How does an antibody grip a surface crowded with positive charge? At this site, arginines and lysines lie among aromatic rings on helices and loops, so a binder has to cover the rings without stranding the charges. The target is a methylated-DNA-[protein]-cysteine S-methyltransferase DNA binding domain-containing protein from the Microgenomates group, possibly just one domain of it.

Target sequence: MTNQKLKLFDRVYETVKKIPEGKVMTYGQIAEILGTHDARKVGWAMHGNKDPRIPCHRVVNRKGAVAVNYAFGGGWKEQKMRLLSEGVKFKDEMHVDLKKYLWQIR

Starting antibody Fv: VH: QITLKESGPTLVKPTQTLTLTCTFSGFSLDTDDLGMSWIRQPPGKALEWLASIDSDGYGYNNPSLKSRLTVTKDTSKNQVVLTMTNMDPVDTATYYCARFYDDVTRYYGFDIWGQGTLVTVSS VL: DIQMTQSPSSLSTSVGDRVTITCRASQDIFGYLAWYQQKPGKAPKLLIYAASILESGVASRFSGSGSGTDFTFTISSLQPEDVATYFCQQALDDYLTFGQGTKLEIK

Here is the predicted structure of the unmutated complex.
């Protein structure tokens, strides 16, 4: 892992911390804020996160899907349960209703 | 039915530019959140990733070769094109195109590969 | 870049035997690892992604495990059609790298 990737991960975590309870952001949205087009690196930072205080469960893909590879507990179902507990509703089994719950950093 | 097929010259002289086309059917790179990569394998050796283009059209190249490589896509023709300049005999390999899910909620793997095309670089 | 070291380089064993192949990454790749099977003259075939998730249509005798830097690929009971070269691939970095492969043969 290069120094630039480690610095990117810290910047990802700082951005994710700003997502309020009951809202979500997308991997691509976070990547754009950090000046990269590579949403995969945002996903890698989520997977590598060991700090439970960082609300990684609040990050979904561009269609609103929770992660099949969600790293904490029971995979995508754990991520979904955490979002449901925050009042985030789903439009189908795996997709958050982005029109209602997408957060824009101001 | 999902298919990928590499096409282009099978013999190239040193210093020439190689252009390979991957023609695909049965899916859309844009609407199905898929990307395409070029990967080569010299005879009897390991696979080497060359370049990728993601579902949004963003291309990225192997850093050791990036000045030699250009990857583009034409979604209206279902094609991804690799251009590689200044070919050398060490570039003799089978060249594959392979697709991947451009979706960070899934791990990346190349789930569909073309048959490959052998490109020989000799004088 | 991230180096992938595979072991062993070749293996000869009997039908019905358990086969174990290992892959070590030069740095933490979490679970961003895939396993492929390649038969002579053919393109690679994806067997396992995310270190442990079986690709659709792949026989249940194939499995993968591990995280971090150490990964294991297992064939629970070797079948004649499993004669091939097997290799791992890290998918953490944009610069994707592959192991050199393990050639599997039947005695």
């Amino acid at each position: 892992m290069t120094n630039q990737k480690l610095k990117l991960f810290d910047r990802v975590y700082e951005t994710v911390k700003k997502i309020p309870e009951g809202k979500v952001m997308t991997y691509g949205q976070i990547a754009e804020i950090l000046g990269t087009h590579d949403a995969r690196k945002v996903g890698w930072a989520m997977h590598g996160n060991k700090d439970p205080r960082i609300p990684c469960h609040r990050v979904v893909n561009r269609k609103g899907a929770v992660a099949v590879n969600y790293a904490f507990g029971g995979g995508w179902k754990e991520q979904k349960m955490r979002l449901l507990s925050e009042g985030v509703k789903f439009k189908d089994e795996m997709h958050v209703d982005l029109k209602k719950y997408l957060w824009q950093i101001r | 039915q999902i298919t990928l097929k590499e096409s282009g010259p099978t013999l190239v002289k040193p210093t020439q530019t190689l252009t390979l086309t991957c023609t695909f059917s049965g899916f859309s790179l844009d609407t199905d959140d898929l990307g395409m990569s070029w990967i080569r394998q010299p005879p009897g050796k390991a696979l080497e990733w060359l370049a990728s283009i993601d579902s949004d059209g963003y291309g990225y190249n192997n850093p050791s070769l990036k000045s030699r490589l250009t990857v583009t896509k034409d979604t209206s023709k279902n094609q991804v094109v690799l251009t590689m300049t200044n070919m050398d005999p060490v570039d003799t390999a089978t060249y594959y195109c392979a697709r991947f899910y451009d979706d960070v909620t899934r791990y990346y793997g190349f789930d569909i590969w073309g048959q490959g095309t052998l490109v020989t670089v000799s004088s | 870049d991230i180096q992938m070291t595979q072991s062993p380089s070749s293996l000869s064993t009997s039908v019905g035997d358990r086969v174990t192949i290992t892959c070590r990454a030069s740095q933490d790749i979490f679970g961003y690892l895939a396993w492929y099977q390649q038969k002579p003259g053919k393109a690679p075939k994806l067997l396992i992604y995310a270190a442990s998730i079986l690709e659709s249509g792949v026989a249940s005798r194939f499995s993968g495990s591990g995280s971090g830097t150490d990964f294991t690929f297992t064939i629970s009971s070797l079948q004649p059609e499993d004669v091939a070269t097997y290799f791992c691939q890290q998918a953490l970095d944009d610069y994707l790298t592959f192991g050199q492969g393990t050639k599997l043969e039947i005695k």

Numbering runs sequentially along each chain, not by an antibody scheme. Each mutant is made from the template, the best design so far, and compared with it. Every structure and verdict here reflects a computational model's view of the interface, not a laboratory measurement.

## Heavy-chain Y58F and V104E

Tyr58 sits in CDR-H2 and Val104 in CDR-H3, with contacts unknown because the template cannot be placed reliably on the target. What change in binding follows from Y58F with V104E?

Prediction: None. Removing a hydroxyl and adding an acid leaves the placement uncertain, and the template stays.

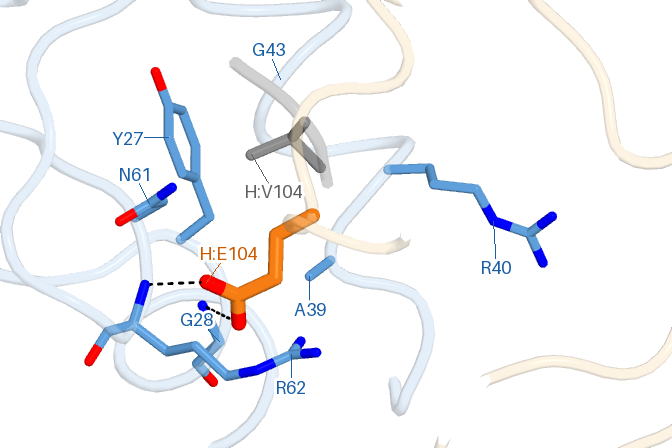
Heavy-chain V104E, old side chain gray and new orange, with target residues including Tyr27, Arg40 and Arg62 in blue. Here and below, any dashes link polar atoms that lie close in one sampled model; the text follows the consensus of the predictions, so the two can differ.

## Light-chain A91I

Ala91 in CDR-L3 has no assignable partners. Would A91I be a step backward?

Prediction: No, more like standing still. The larger, branched side chain brings no dependable pose and is not adopted.

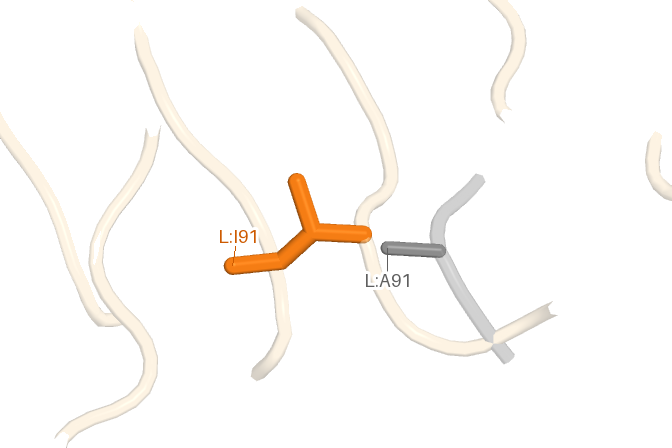
Light-chain A91I, with no target residue near enough to draw.

## Light-chain F30K

Phe30 lies in CDR-L1, its contacts unresolved. True or false: F30K would boost affinity?

Prediction: False; expected affinity goes down. No reliable structure explains this, though a lysine is plausibly unwelcome near so basic a surface.

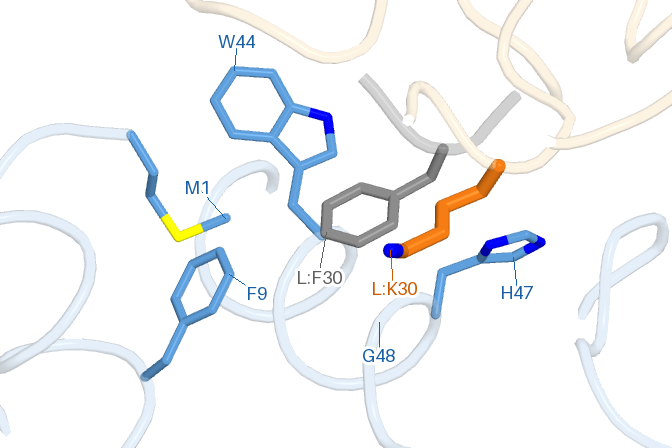
Light-chain F30K with target Met1, Phe9, Trp44 and His47.

## Heavy-chain T105R

Thr105 is a small polar residue in CDR-H3, also without known partners. Verdict on T105R?

Prediction: Detrimental. The pose remains uncertain, so blaming arginine's bulk or positive charge is only an inference.

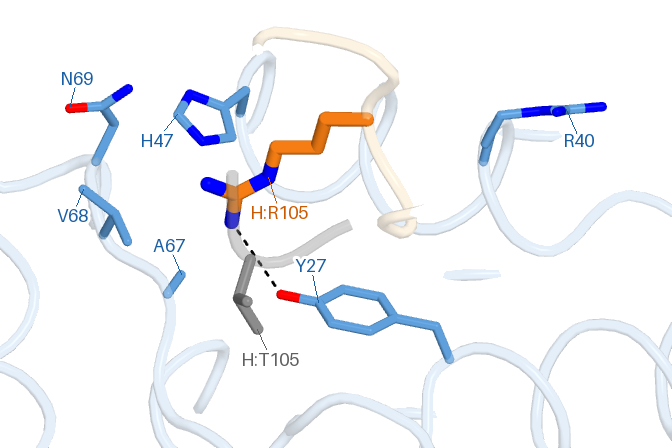
Heavy-chain T105R, the old binder overlaid on the new pose, with target Tyr27, Arg40 and Asn69.

## Heavy-chain D33P and Y60D

Neither Asp33 in CDR-H1 nor Tyr60 in CDR-H2 has defined contacts. Would you keep or drop the mutant with D33P and Y60D?

Prediction: Drop it; modelled binding suffers. One mutation trades an acid for rigid proline and the other trades a ring for an acid. Either could be responsible, and there is no trustworthy pose to consult.

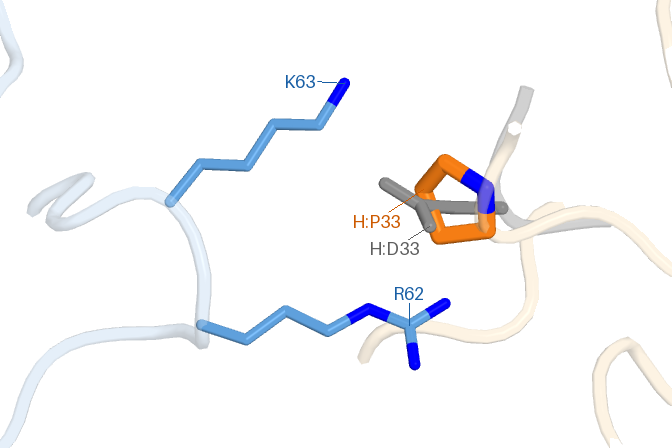
Heavy-chain D33P with target Arg62 and Lys63.

## Heavy-chain V104I and light-chain Y32F

Heavy-chain Val104 and light-chain Tyr32, in CDR-L1, have no settled position against the target. How do the conservative mutations V104I and Y32F look for binding?

Prediction: Unremarkable, with binding about unchanged. Contacts can be assigned in this mutant: heavy-chain Ile104 rests against target Tyr27 and Arg40, and light-chain Phe32 against target His47. They bring no clear advantage, so the template stays.

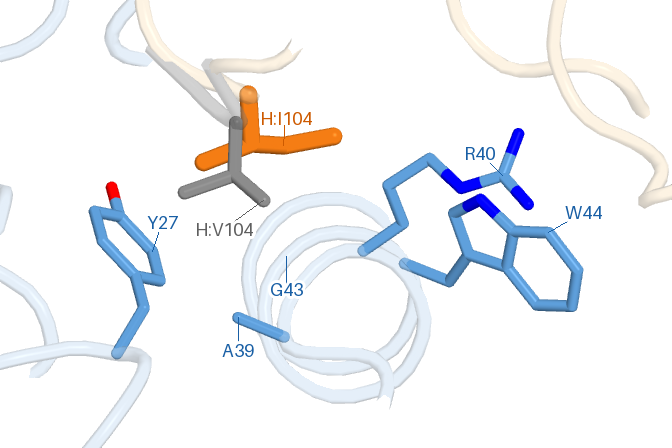
Heavy-chain V104I with target Tyr27, Ala39 and Arg40.

## Heavy-chain V104D

In the template, Val104 has no established neighbours. What verdict describes the binding consequence of V104D?

Prediction: Decline. The mutant has no reliable placement. Glutamate here was tolerated alongside heavy-chain Y58F, so charge alone is an incomplete explanation. The shorter aspartate may have more trouble reaching water or a partner.

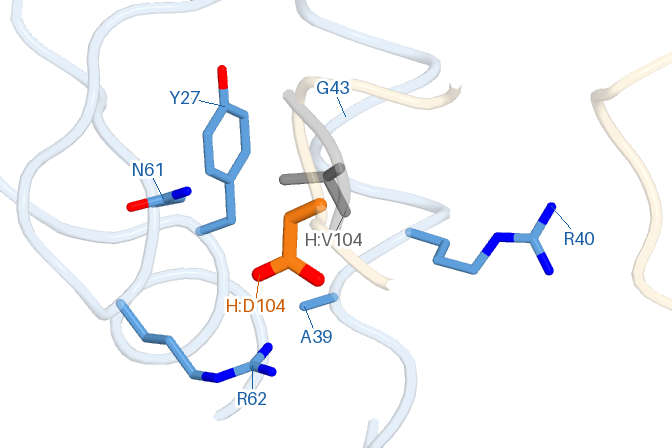
Heavy-chain V104D with target Tyr27, Arg40, Asn61 and Arg62.

## Heavy-chain T105V

T105V swaps the hydroxyl of Thr105, whose partners are undetermined, for a methyl group. Would that set the binder back?

Prediction: No, it stays about level. The pose is unresolved, but tolerance of valine and not arginine suggests that compact size or lack of charge matters more than the hydroxyl. Threonine remains.

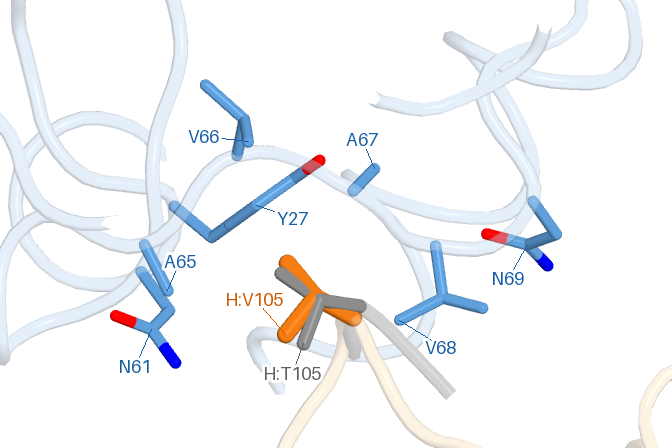
Heavy-chain T105V with target Tyr27, Ala67, Val68 and Asn69.

## Light-chain L92G and D94Y

Leu92 and Asp94 both lie in CDR-L3, with contacts unknown. True or false: L92G with D94Y would raise affinity?

Prediction: True, computed affinity rises sharply, and this mutant becomes the template. The Gly92 backbone hydrogen-bonds to target Lys5, while Tyr94 lies against target Asp38, Arg40, Lys41 and Trp44. Glycine may remove an obstruction or let the loop bend, and tyrosine may add useful surface. This pair alone cannot divide the credit.

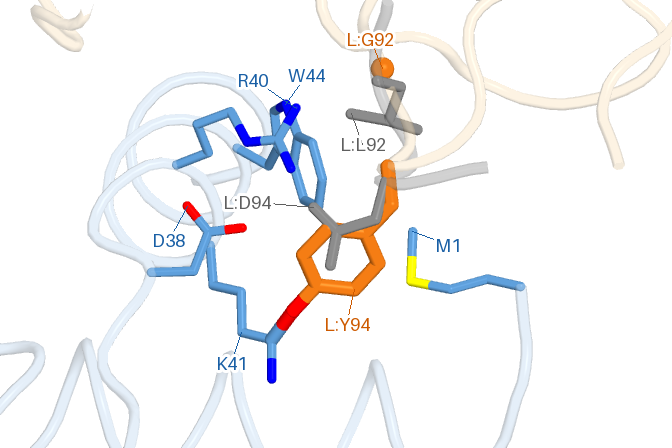
Light-chain L92G and D94Y with target Asp38, Arg40, Lys41 and Trp44.

## Heavy-chain D103W

Asp103 in CDR-H3 touches target Asn61 and hydrogen-bonds to it. What is the verdict on D103W?

Prediction: Strongly detrimental. The complex can no longer be modelled with confidence. A large indole probably fits poorly where a short carboxylate meets a polar partner.

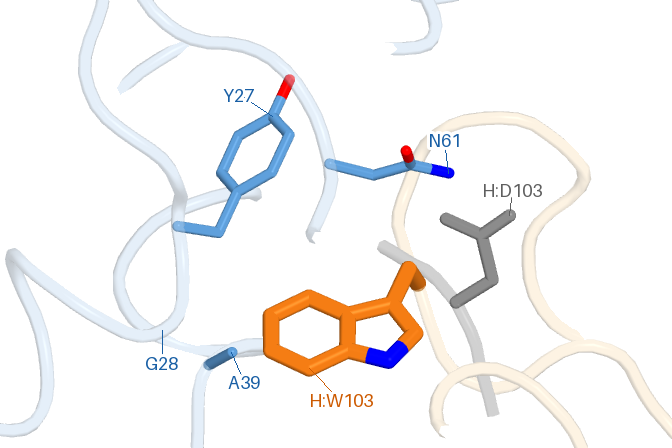
Heavy-chain D103W with target Tyr27, Gly28, Ala39 and Asn61.

## Light-chain D93V

Asp93 in CDR-L3 only grazes target Lys5, Arg40 and Trp44. Keep D93V or drop it?

Prediction: Drop it; modelled binding suffers badly. Val93 presses against target Arg40, Lys41 and Trp44, but other light-chain contacts disappear: Gly92 with target Lys5, Tyr94 with target Asp38, and Tyr32 with target Gly43. The acid may position the loop among the nearby positive charges despite making little direct contact.

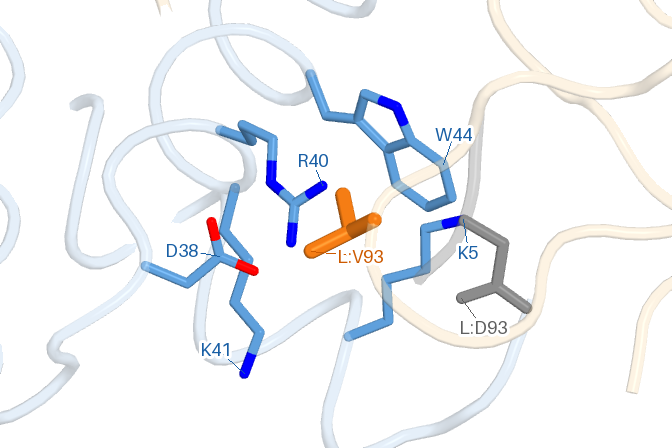
Light-chain D93V with target Lys5, Arg40, Lys41 and Trp44.

## Heavy-chain Y58H and V104W

Tyr58 leans on target His37. Val104 nestles against target Tyr27, Ala39 and Arg40, with a backbone hydrogen bond to target Asn69. How do Y58H and V104W look together?

Prediction: Very poor; binding deteriorates steeply. His58 still meets target His37, but Trp104 keeps only target Ala39 and Arg40, and light-chain Tyr32 loses its packing against target Gly43. A new backbone hydrogen bond from heavy-chain Thr105 to target His47, and contact between heavy-chain Arg106 and target Val68, do not compensate. Tryptophan may be too large here, although Y58H could share the blame.

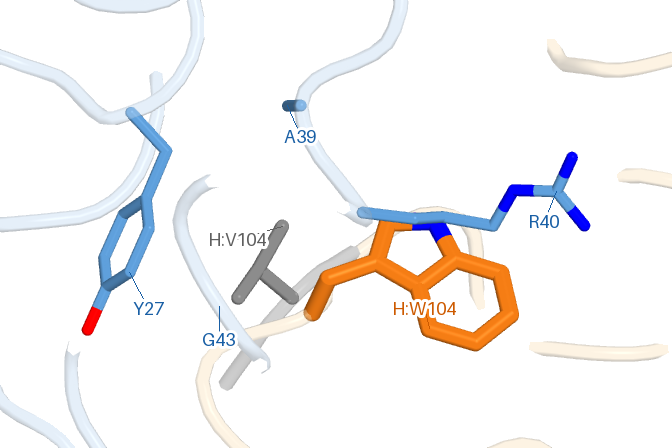
Heavy-chain V104W with target Tyr27, Ala39, Arg40 and Gly43.

## Heavy-chain V104I and light-chain G92P

Heavy-chain Val104 contacts target Tyr27, Ala39, Arg40 and Asn69, and the light-chain Gly92 backbone bonds to target Lys5. What do V104I and G92P mean for binding?

Prediction: Decline. The fall is large. Light-chain Pro92 meets target Trp44 instead of Lys5, and heavy-chain Ile104 touches target Tyr27, Arg40 and Gly43. Heavy-chain Thr105 gains hydrogen bonds to target Asn61 and Val68, while the light chain loses packing against target Phe9, Gly43 and Asn69. Since V104I was tolerated in an earlier pairing, a proline-stiffened CDR-L3 is the likelier cause, though it is not tested alone.

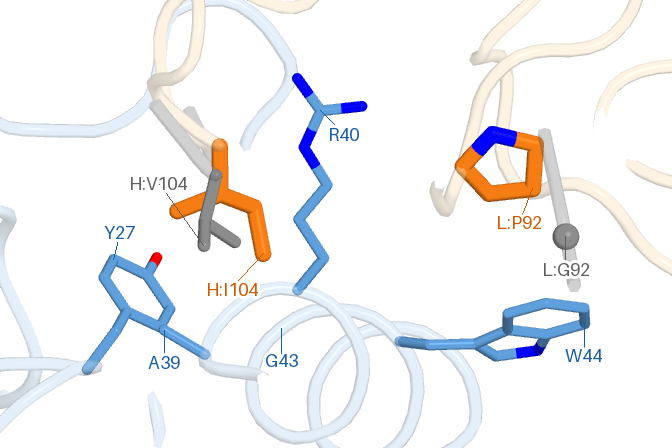
Heavy-chain V104I and light-chain G92P with target Tyr27, Arg40 and Trp44.

## Light-chain F30I

Phe30 touches target Met1, Phe9, Trp44 and Gly48. Would F30I be a step backward?

Prediction: Yes, modelled binding worsens. Ile30 reaches only target His47 and Gly48. Light-chain Tyr32 and Ile53 lose packing against target Gly43 and Asn69 respectively, although heavy-chain Val104 picks up target Gly43 and light-chain Tyr94 hydrogen-bonds to target Asp38. With lysine also unfavorable, this patch seems to prefer a broad aromatic ring.

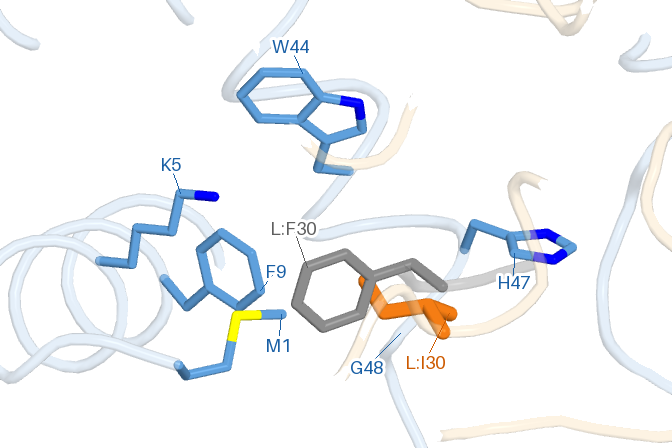
Light-chain F30I with target Met1, Phe9, Trp44, His47 and Gly48.

## Heavy-chain V104G

Val104 fills the space beside target Tyr27, Ala39 and Arg40, and its backbone bonds to target Asn69. True or false: V104G would increase affinity?

Prediction: False; expected affinity plunges. Gly104 just brushes target Tyr27, and heavy-chain Asp33 loses its salt bridge to target Lys63. Removing the side chain probably leaves a gap and loosens CDR-H3.

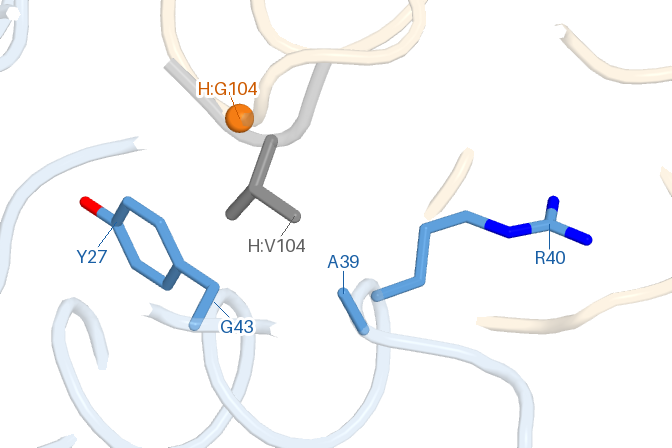
Heavy-chain V104G with target Tyr27, Ala39 and Arg40.

## Light-chain Y32F

Tyr32 lies against target Gly43, Trp44 and His47 and hydrogen-bonds to the backbone of that glycine. Verdict on Y32F alone?

Prediction: Neutral. Phe32 keeps target Trp44 and His47 but gives up Gly43, and heavy-chain Asp33 loses packing against target Arg62. The ring apparently matters more than the hydroxyl. The template retains tyrosine.

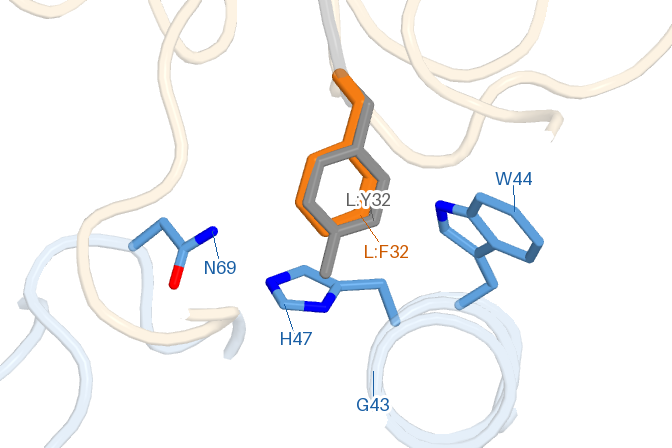
Light-chain Y32F with target Gly43, Trp44, His47 and Asn69.

## Heavy-chain Y107G

Tyr107 in CDR-H3 rests on target Arg40 and hydrogen-bonds to it. Would you keep Y107G or drop it?

Prediction: Keep it; computed binding improves, and this mutant becomes the template. Gly107 only skims target Asn69, while heavy-chain Val104 gains contact with target Gly43. These contacts hardly explain the gain, but a less crowded, more flexible loop may seat better.

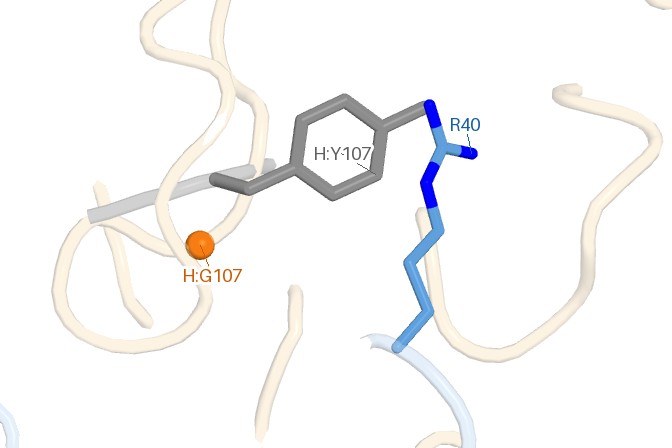
Heavy-chain Y107G with target Arg40.

## Light-chain Y94D

Tyr94 covers target Asp38, Arg40, Lys41 and Trp44. How does Y94D, which restores the starting residue, look for binding?

Prediction: Promising; modelled binding improves, and the mutation is kept. Asp94 forms a salt bridge with target Lys41 and a backbone hydrogen bond to target Arg40, while light-chain Asp93 pairs with target Lys5. These attractions appear to outweigh the like charge of nearby target Asp38 and the loss of heavy-chain contacts: Tyr60's hydrogen bond to that aspartate and Val104's packing against target Gly43.

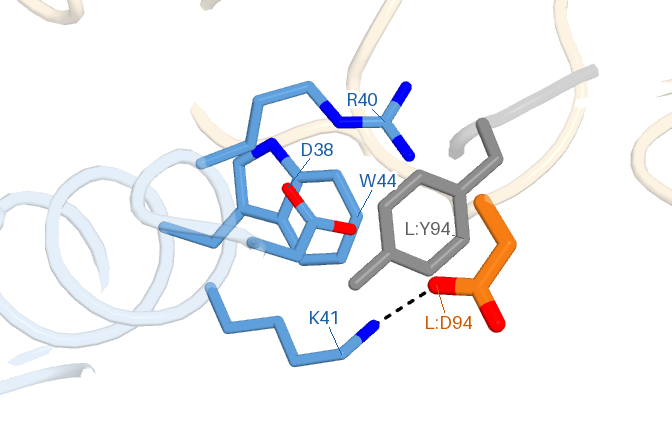
Light-chain Y94D with target Asp38, Arg40, Lys41 and Trp44.

## Which design ranks highest?

The Y94D mutant leads, with this sequence: VH: QITLKESGPTLVKPTQTLTLTCTFSGFSLDTDDLGMSWIRQPPGKALEWLASIDSDGYGYNNPSLKSRLTVTKDTSKNQVVLTMTNMDPVDTATYYCARFYDDVTRGYGFDIWGQGTLVTVSS VL: DIQMTQSPSSLSTSVGDRVTITCRASQDIFGYLAWYQQKPGKAPKLLIYAASILESGVASRFSGSGSGTDFTFTISSLQPEDVATYFCQQAGDDYLTFGQGTKLEIK

It has a confidently modelled interface and is predicted to bind far better than the start, from which it differs only by light-chain L92G and heavy-chain Y107G. Because light-chain Tyr94 proves dispensable, L92G probably drives the earlier large gain, though it is never tested alone.

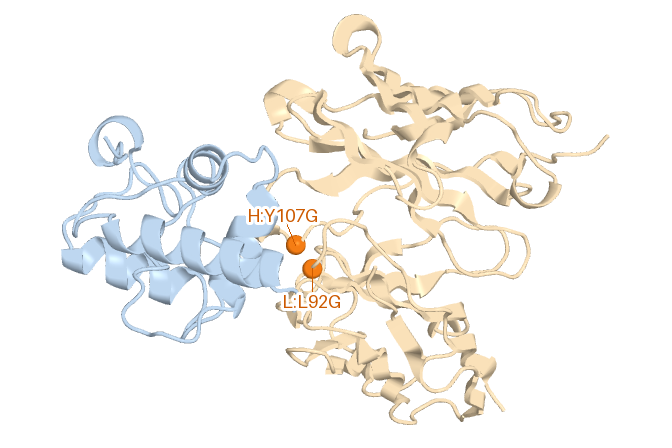
The final complex, target pale blue and binder pale orange, with orange spheres marking light-chain L92G and heavy-chain Y107G.

## What does this target want from a binder?

The predictions favor acids facing the target's basic residues. Heavy-chain Asp33, Asp56 and Asp102 surround target Arg62, with Asp33 also reaching target Lys63, although none is tested singly. Light-chain Asp93 and Asp94 pair with target Lys5 and Lys41, and heavy-chain Asp103 supplies a short polar partner for target Asn61.

They also favor aromatic rings at light-chain positions 30 and 32, around target Trp44, and compact, uncharged side chains at heavy-chain positions 104 and 105, against target Tyr27. Glycine suits light-chain position 92 and heavy-chain position 107, probably by giving the loops room to settle.

On the heavy chain, the predictions argue against tryptophan at 103, glycine or aspartate at 104, and arginine at 105. On the light chain, they argue against losing the ring at 30 or the acid at 93. Heavy-chain Trp104 and light-chain Pro92 are also suspect, though each appears only alongside another mutation.